# Substitutions in a minibinder against an anti-sigma factor antagonist

The binder covered a mostly helical surface of its target, an anti-sigma factor antagonist. A helix near the target's N terminus presented a tryptophan and several leucines, a second helix mixed polar and aliphatic side chains, and a region nearer the C terminus offered methionine, isoleucine and accessible backbone. All structures and binding effects described here were computed, and none was measured in an experiment.

Target sequence: MENVVKWQLLLLSLHPYPTATRDGTGADLSDSMPPRPPPDPPEVPSVLSSPNEDRAVRIVTRRERGALVLAVSGDLDIDSVGPLGQALASAVDDGAGPVVVELSGVGFADSTMVNVLLQGHTALGGRMRLAAPSPFMRRLIDMIGLDSALPVLPSVDDAIDAVLPS

Starting binder, 67 residues: SEIKEALLKALKFIKKNGGNSKDFIDWLIKKFSDDTEIFITVLDVYMYVQYEDNPEIIDEMIEYLEQ

Binder helix 3 reached all three regions. Helix 2 lay against target L118, I144, G145 and S148, while helix 4 covered target W7 and L11. Each mutant was made from and compared with the reference, meaning the best design up to that point.

## I40Q

The helix 3 substitution I40Q was predicted to be damaging. The isoleucine had rested against target T112 and N115, so a nonpolar side chain may suit this site despite its polar neighbours. The mutant could not be placed reliably on the target, and the starting design remained the reference.

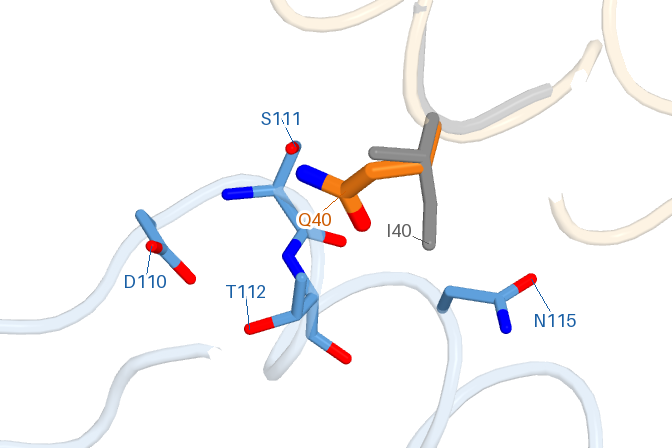
I40Q overlaid on the earlier pose, with the old side chain gray, the new one orange, and target D110, S111, T112 and N115 blue. Only one of the repeated predictions is pictured each time, with dashes for its possible hydrogen bonds; the text follows the consensus of the predictions, so the two can differ.

## Y48F

Y48F was predicted to be severely damaging. The tyrosine, on helix 3, had contacted target K6 and W7. Phenylalanine lacks only the hydroxyl, which suggests that this group mattered, but the mutant gave no dependable pose to show how.

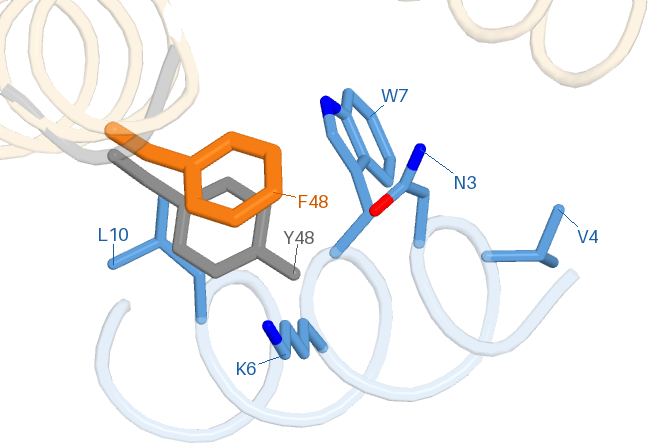
Y48F beside target N3, V4, K6, W7 and L10.

## F39M

F39M was predicted to be advantageous and became the reference. On helix 3, phenylalanine had pressed against target N115 and L118, whereas methionine only grazed these residues and Q119. Meanwhile, binder S21 traded packing against target I144 for a hydrogen bond to its backbone, and binder D26 lost its hydrogen bond to target S148. A flexible chain in place of a rigid ring may have let helix 2 settle differently.

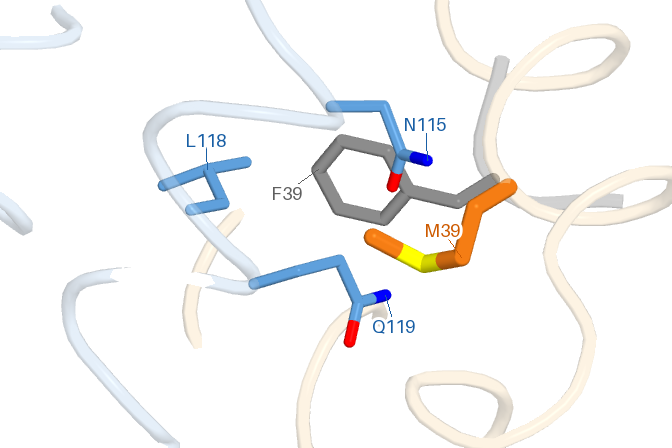
F39M beside target N115, L118 and Q119.

## I25M

In helix 2, I25M was predicted to be damaging and was not kept. Isoleucine had sat against target A149, while methionine brushed L118, I144 and nearby residues without packing firmly. Binder S21 and Y46 both lost hydrogen bonds to the backbone of target I144. The compact, branched side chain probably fitted better.

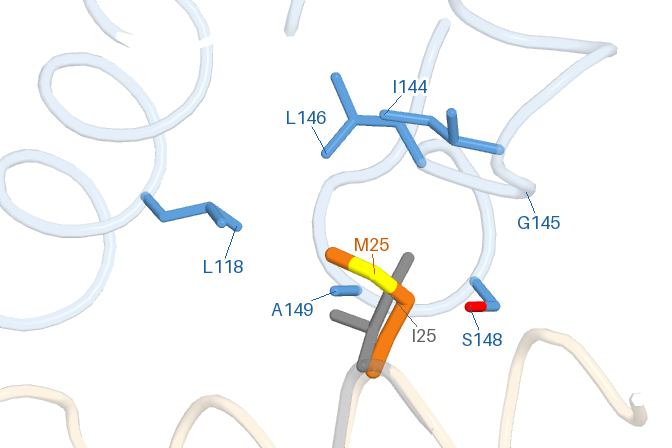
I25M among target L118, I144, G145, L146, S148 and A149.

## E37I

E37I was predicted to be tolerated, with no clear gain, so the reference stood. This helix 3 position exchanged contact with target P16 for contact with Y17. Its acceptance of either a charged or a nonpolar residue suggested a peripheral role.

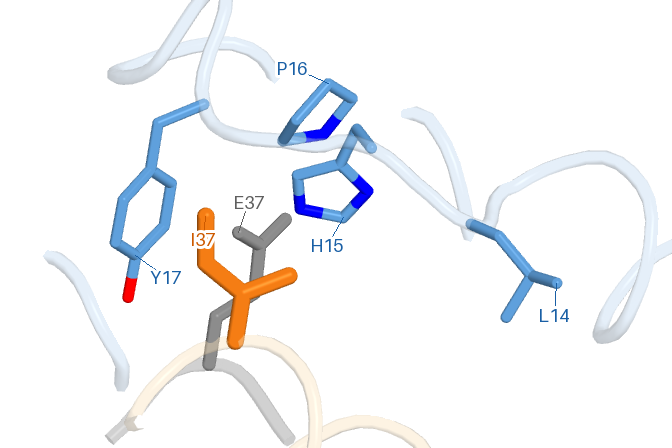
E37I near target L14, H15, P16 and Y17.

## L7F, K22E and M47F

Together, L7F, K22E and M47F were predicted to be severely damaging. The binder adopted a different pose, in which position 47 of helix 3 left target S111, L140 and I144 for F108, D110 and F136. Binder F7 in helix 1 met target L11 more fully, but E22 in helix 2 lost the lysine's contact with target S148. No single substitution could be blamed.

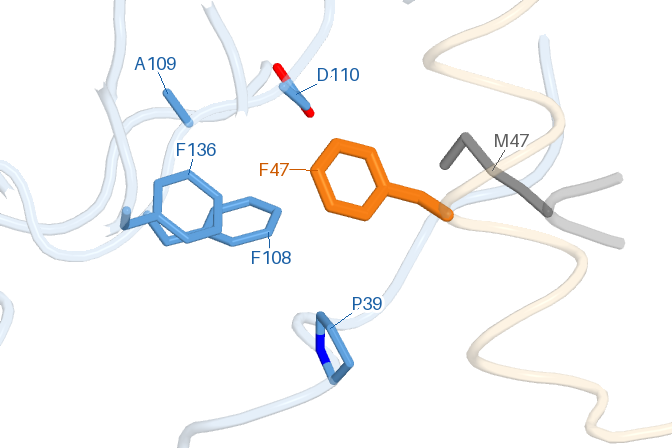
M47F with target P39, F108, A109, D110 and F136, the old binder overlaid on the new pose.

## K16E

The charge reversal K16E was predicted to be advantageous and was carried forward with F39M. Neither residue at this helix 1 position made lasting contact with the target, although binder L43 gained packing against target L118. The contacts did not clearly explain the gain; an electrostatic effect is one possibility.

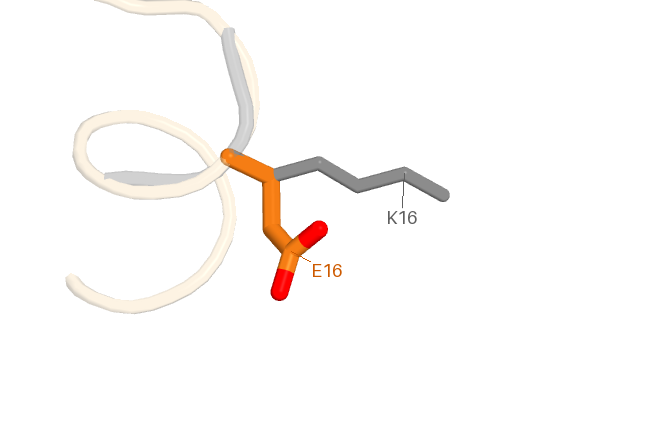
K16E, with the old binder overlaid on the new pose and no target residue near enough to draw.

## K4R, S21P and I40Q

The mutant carrying K4R, S21P and I40Q was predicted to be damaging. Binder Q40 formed hydrogen bonds to target S111 and N115, and R4 in helix 1 skimmed target H15 and Y17. In helix 2, however, P21 lost the serine's hold on target I144 and G145, and the pose shifted. New hydrogen bonds thus did not guarantee a better design.

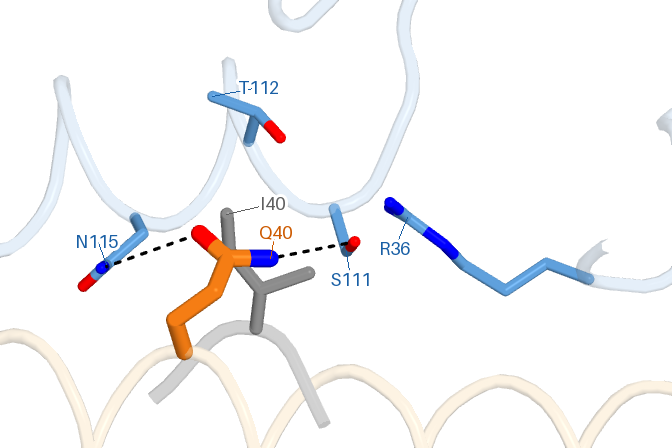
I40Q beside target R36, S111, T112 and N115.

## S21P

On its own, S21P was predicted to be severely damaging. Proline still touched target G145, but it cannot donate a hydrogen bond, and the bond to the I144 backbone disappeared. The pose shifted, and binder Q50 lost its bond to the backbone of target M143. Proline may have altered how helix 2 was seated, an effect apparently softened by its companions in the preceding mutant.

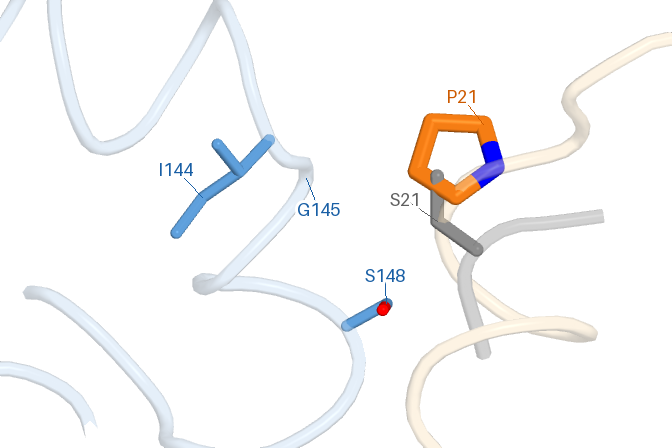
S21P beside target I144, G145 and S148.

## N20D, I25M and I40Q

Combining N20D, I25M and I40Q was predicted to be highly damaging. Loop position 20 stayed off the target, M25 exchanged target A149 for G145, and Q40 hydrogen-bonded to target S111, T112 and N115. In the shifted pose, binder S21 lost its bond to target I144. Both I25M and I40Q had fared poorly alone, while the part played by N20D was unresolved.

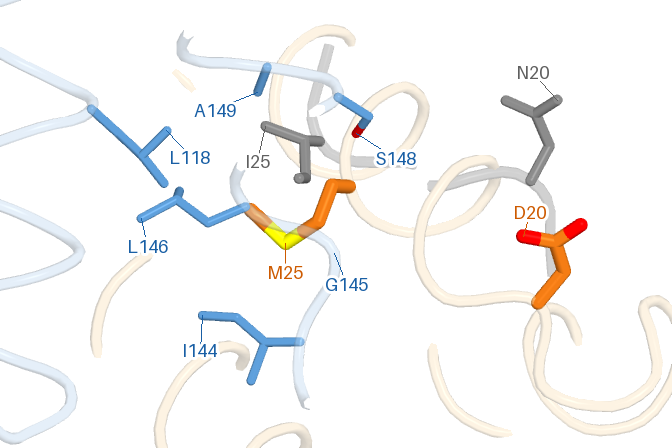
I25M and N20D with target L118, I144, G145, L146, S148 and A149.

## S21P, I40Q and Y51Q

A severely damaging effect was predicted for S21P, I40Q and Y51Q together. Binder P21 touched target I144 without the serine's hydrogen bond, Q40 again bonded to target S111 and N115, and Q51 in helix 3 stayed against target M143. Binder I25 also parted from target L118. The new polar contacts apparently could not make up for what was lost.

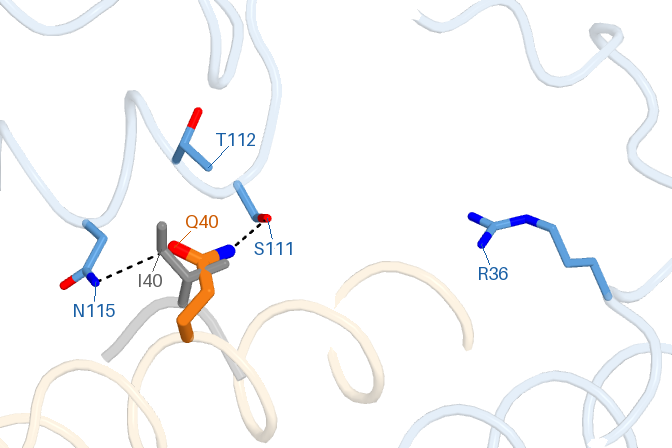
I40Q with target R36, S111, T112 and N115.

## Y51Q

Y51Q alone was predicted to be severely damaging. Glutamine contacted target M143 as tyrosine had, but binder Y46 lost its bond to the backbone of target I144, and binder L43 left target L118. Aromatic rings pack well against methionine, and a smaller, polar amide was probably a poor replacement.

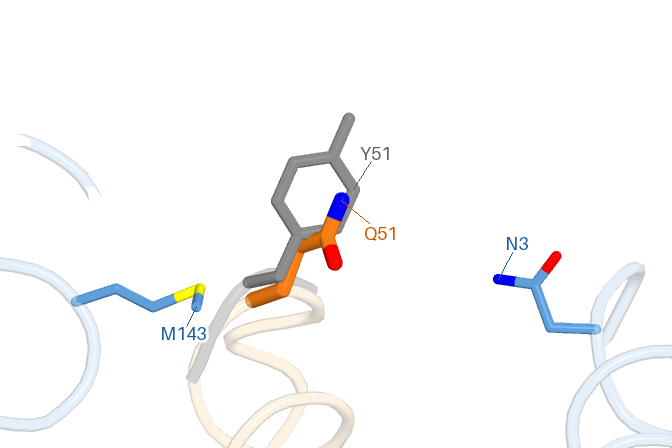
Y51Q near target N3 and M143.

## D26P, T41A and Q50M

The combination of D26P, T41A and Q50M was predicted to be advantageous, and all three entered the reference. In helix 2, D26 had only grazed target A149, whereas proline lay against S148. In helix 3, A41 kept the contact with target L14, and M50 still packed against target M143, though without glutamine's hydrogen bond to its backbone.

Binder S21 also lost its bond to target I144, so that bond was evidently dispensable here. Each substitution made the surface less polar, which may have lowered the cost of shedding water, but none was tested alone.

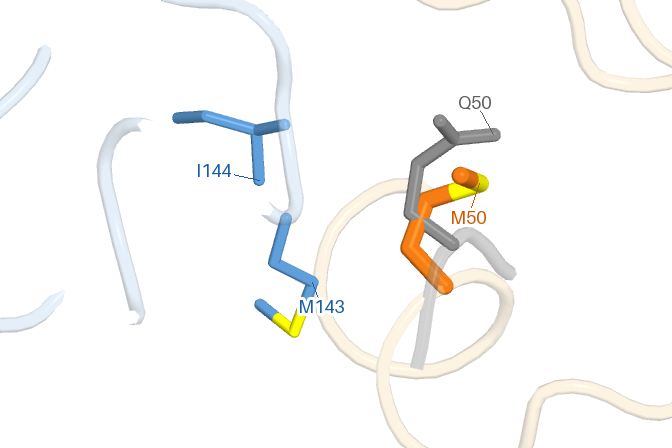
Q50M beside target M143 and I144.

## A41T, Y46F and Y48F

Within helix 3, A41T, Y46F and Y48F were jointly predicted to be damaging. Binder T41 lost the alanine's contact with target L14, and F46 stayed against target I144 but no longer bonded to its backbone. Binder F48 disengaged from target K6, W7 and L10. This agreed with a role for the tyrosine hydroxyls, although only Y48F had been examined separately.

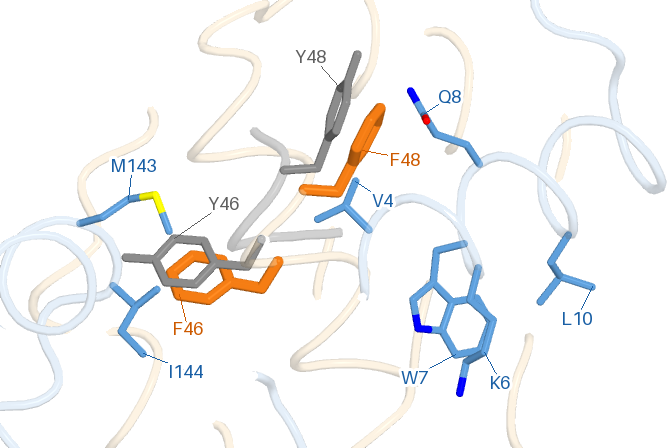
Y48F and Y46F with target residues including K6, W7, L10, M143 and I144.

## Y46W, M61I and L65I

The set Y46W, M61I and L65I was predicted to be damaging. Binder W46 touched target I144 without the tyrosine's hydrogen bond, and the pose shifted. In helix 4, M61 had covered target W7 and L11, and L65 had met target L11, but neither isoleucine held a contact. Side chains that branch close to the backbone may have lacked the necessary reach.

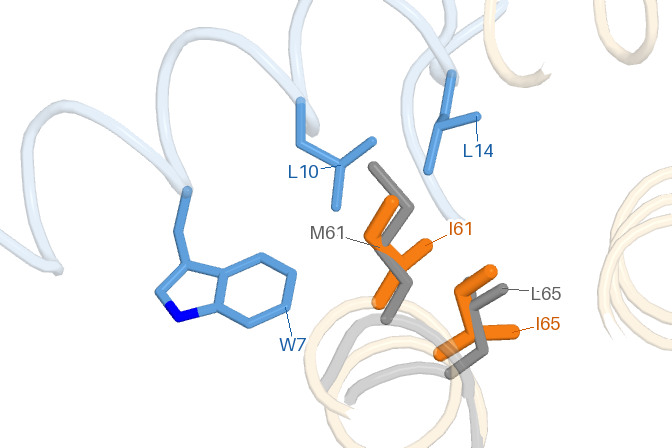
M61I and L65I with target W7, L10 and L14, the old binder overlaid on the new pose.

## M50Y

M50Y was predicted to be severely damaging. Methionine had lain against target M143, and no reliable placement emerged for the mutant. Since both glutamine and methionine had been accommodated, the site may require a slender, flexible side chain.

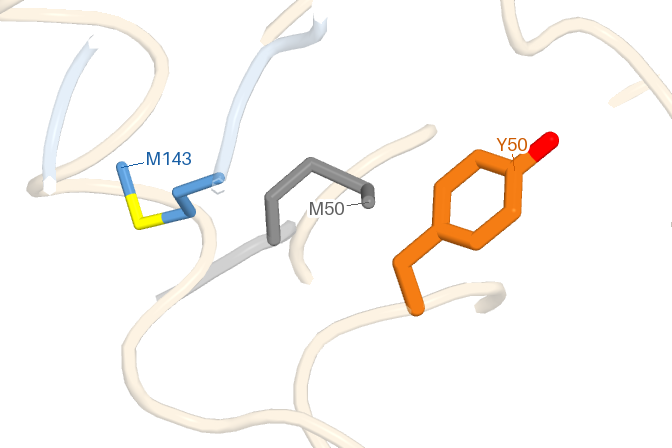
M50Y overlaid on the earlier pose, beside target M143.

## L65M

L65M was predicted to be tolerated, an essentially neutral change that left the reference in place. Both side chains reached target L11 from helix 4, as might be expected of nonpolar residues of similar size.

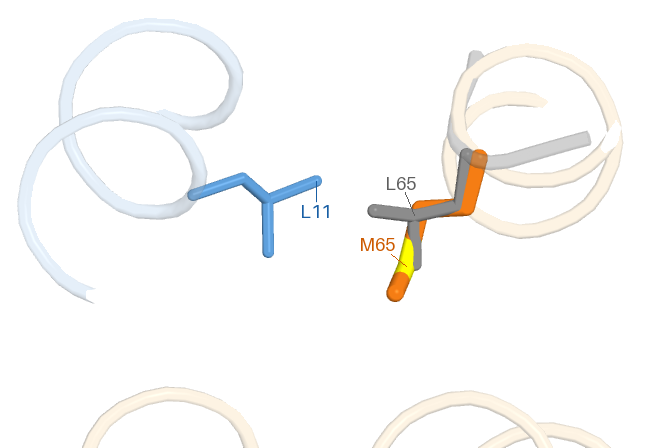
L65M beside target L11.

## S33Q, V45I and M47F

Introduced together, S33Q, V45I and M47F were predicted to be highly damaging. In the reference, loop residue S33 had bonded through its backbone to target Q119, V45 had lightly touched target L10, L11 and L14, and M47 had fitted against target D110, S111 and L140. The mutant's pose was too uncertain to interpret. M47F had now appeared in two very poor combinations, which made it suspect without isolating its effect.

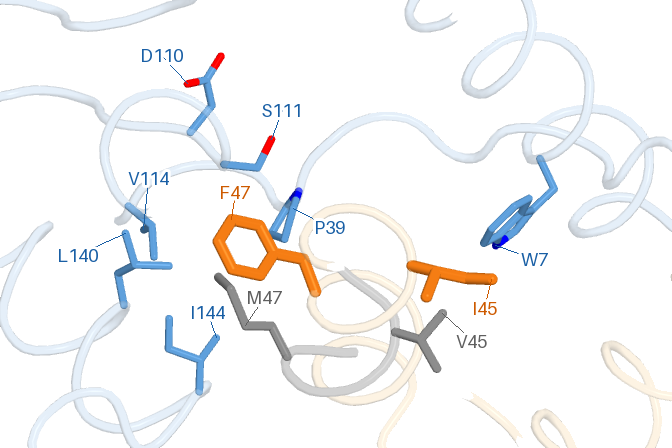
M47F and V45I with target residues including W7, D110, S111, V114, L140 and I144.

## I25W

I25W was predicted to be damaging. Tryptophan retained the isoleucine's contacts with target L118 and A149, added V114, I144 and L146, and hydrogen-bonded to the backbone of I144 and G145. Yet the pose shifted, separating binder P26, I29 and A41 from target S148, L118 and L14, respectively. The large ring seemed to win its contacts at the expense of others.

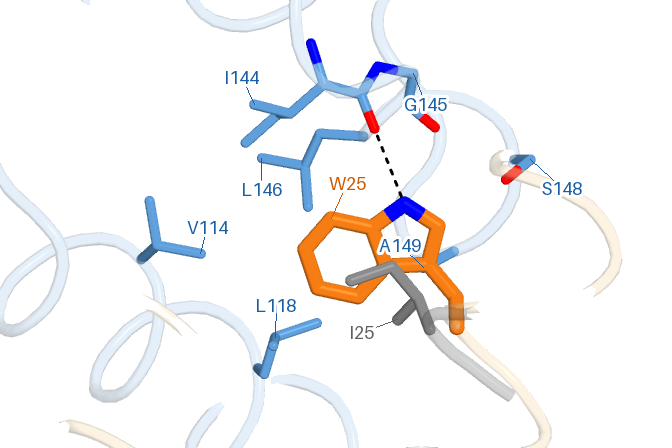
I25W among target V114, L118, I144, G145, L146, S148 and A149, the old binder overlaid on the new pose.

## The design with K16E, D26P, F39M, T41A and Q50M

The best design carried K16E, D26P, F39M, T41A and Q50M. Together they were predicted to be strongly advantageous relative to the start, and the interface was modelled with confidence.

Final binder: SEIKEALLKALKFIKENGGNSKDFIPWLIKKFSDDTEIMIAVLDVYMYVMYEDNPEIIDEMIEYLEQ

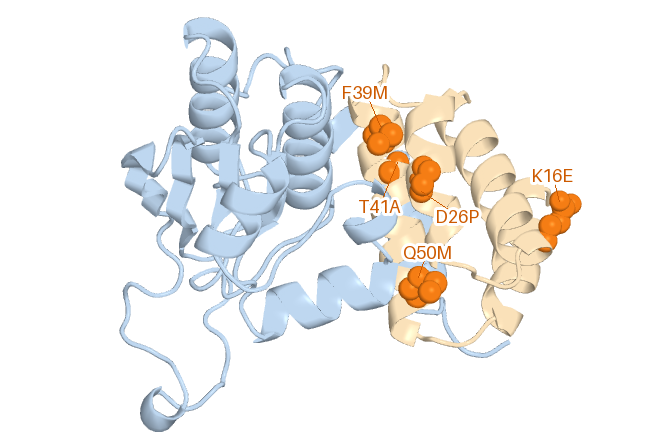
The final complex, with the target pale blue, the binder pale orange and the substituted side chains as orange spheres.

The predictions favored a largely nonpolar interface centred on binder helix 3. There, I40 lay against target T112 and N115, while L43, M47 and the hydrogen-bonding D44 surrounded target S111. Flexible M50 and aromatic Y51 covered target M143. Tyrosines were retained at binder position 46, bonded to the backbone of target I144, and at 48, beside target K6 and W7.

On the flanks, binder I25 and I29 covered target L118, with compact isoleucine preferred at 25. Binder M61, Y64 and leucine or methionine at 65 covered the target's W7 and L11 patch. Methionine was favored over phenylalanine at binder position 39, and glutamate over lysine at 16.

The predictions disfavored proline at binder position 21, methionine or tryptophan at 25, glutamine at 40 or 51, phenylalanine at 48, tyrosine at 50 and, less certainly, phenylalanine at 47. Preserving the fit across all three target regions appeared to matter more than adding contacts at any one site.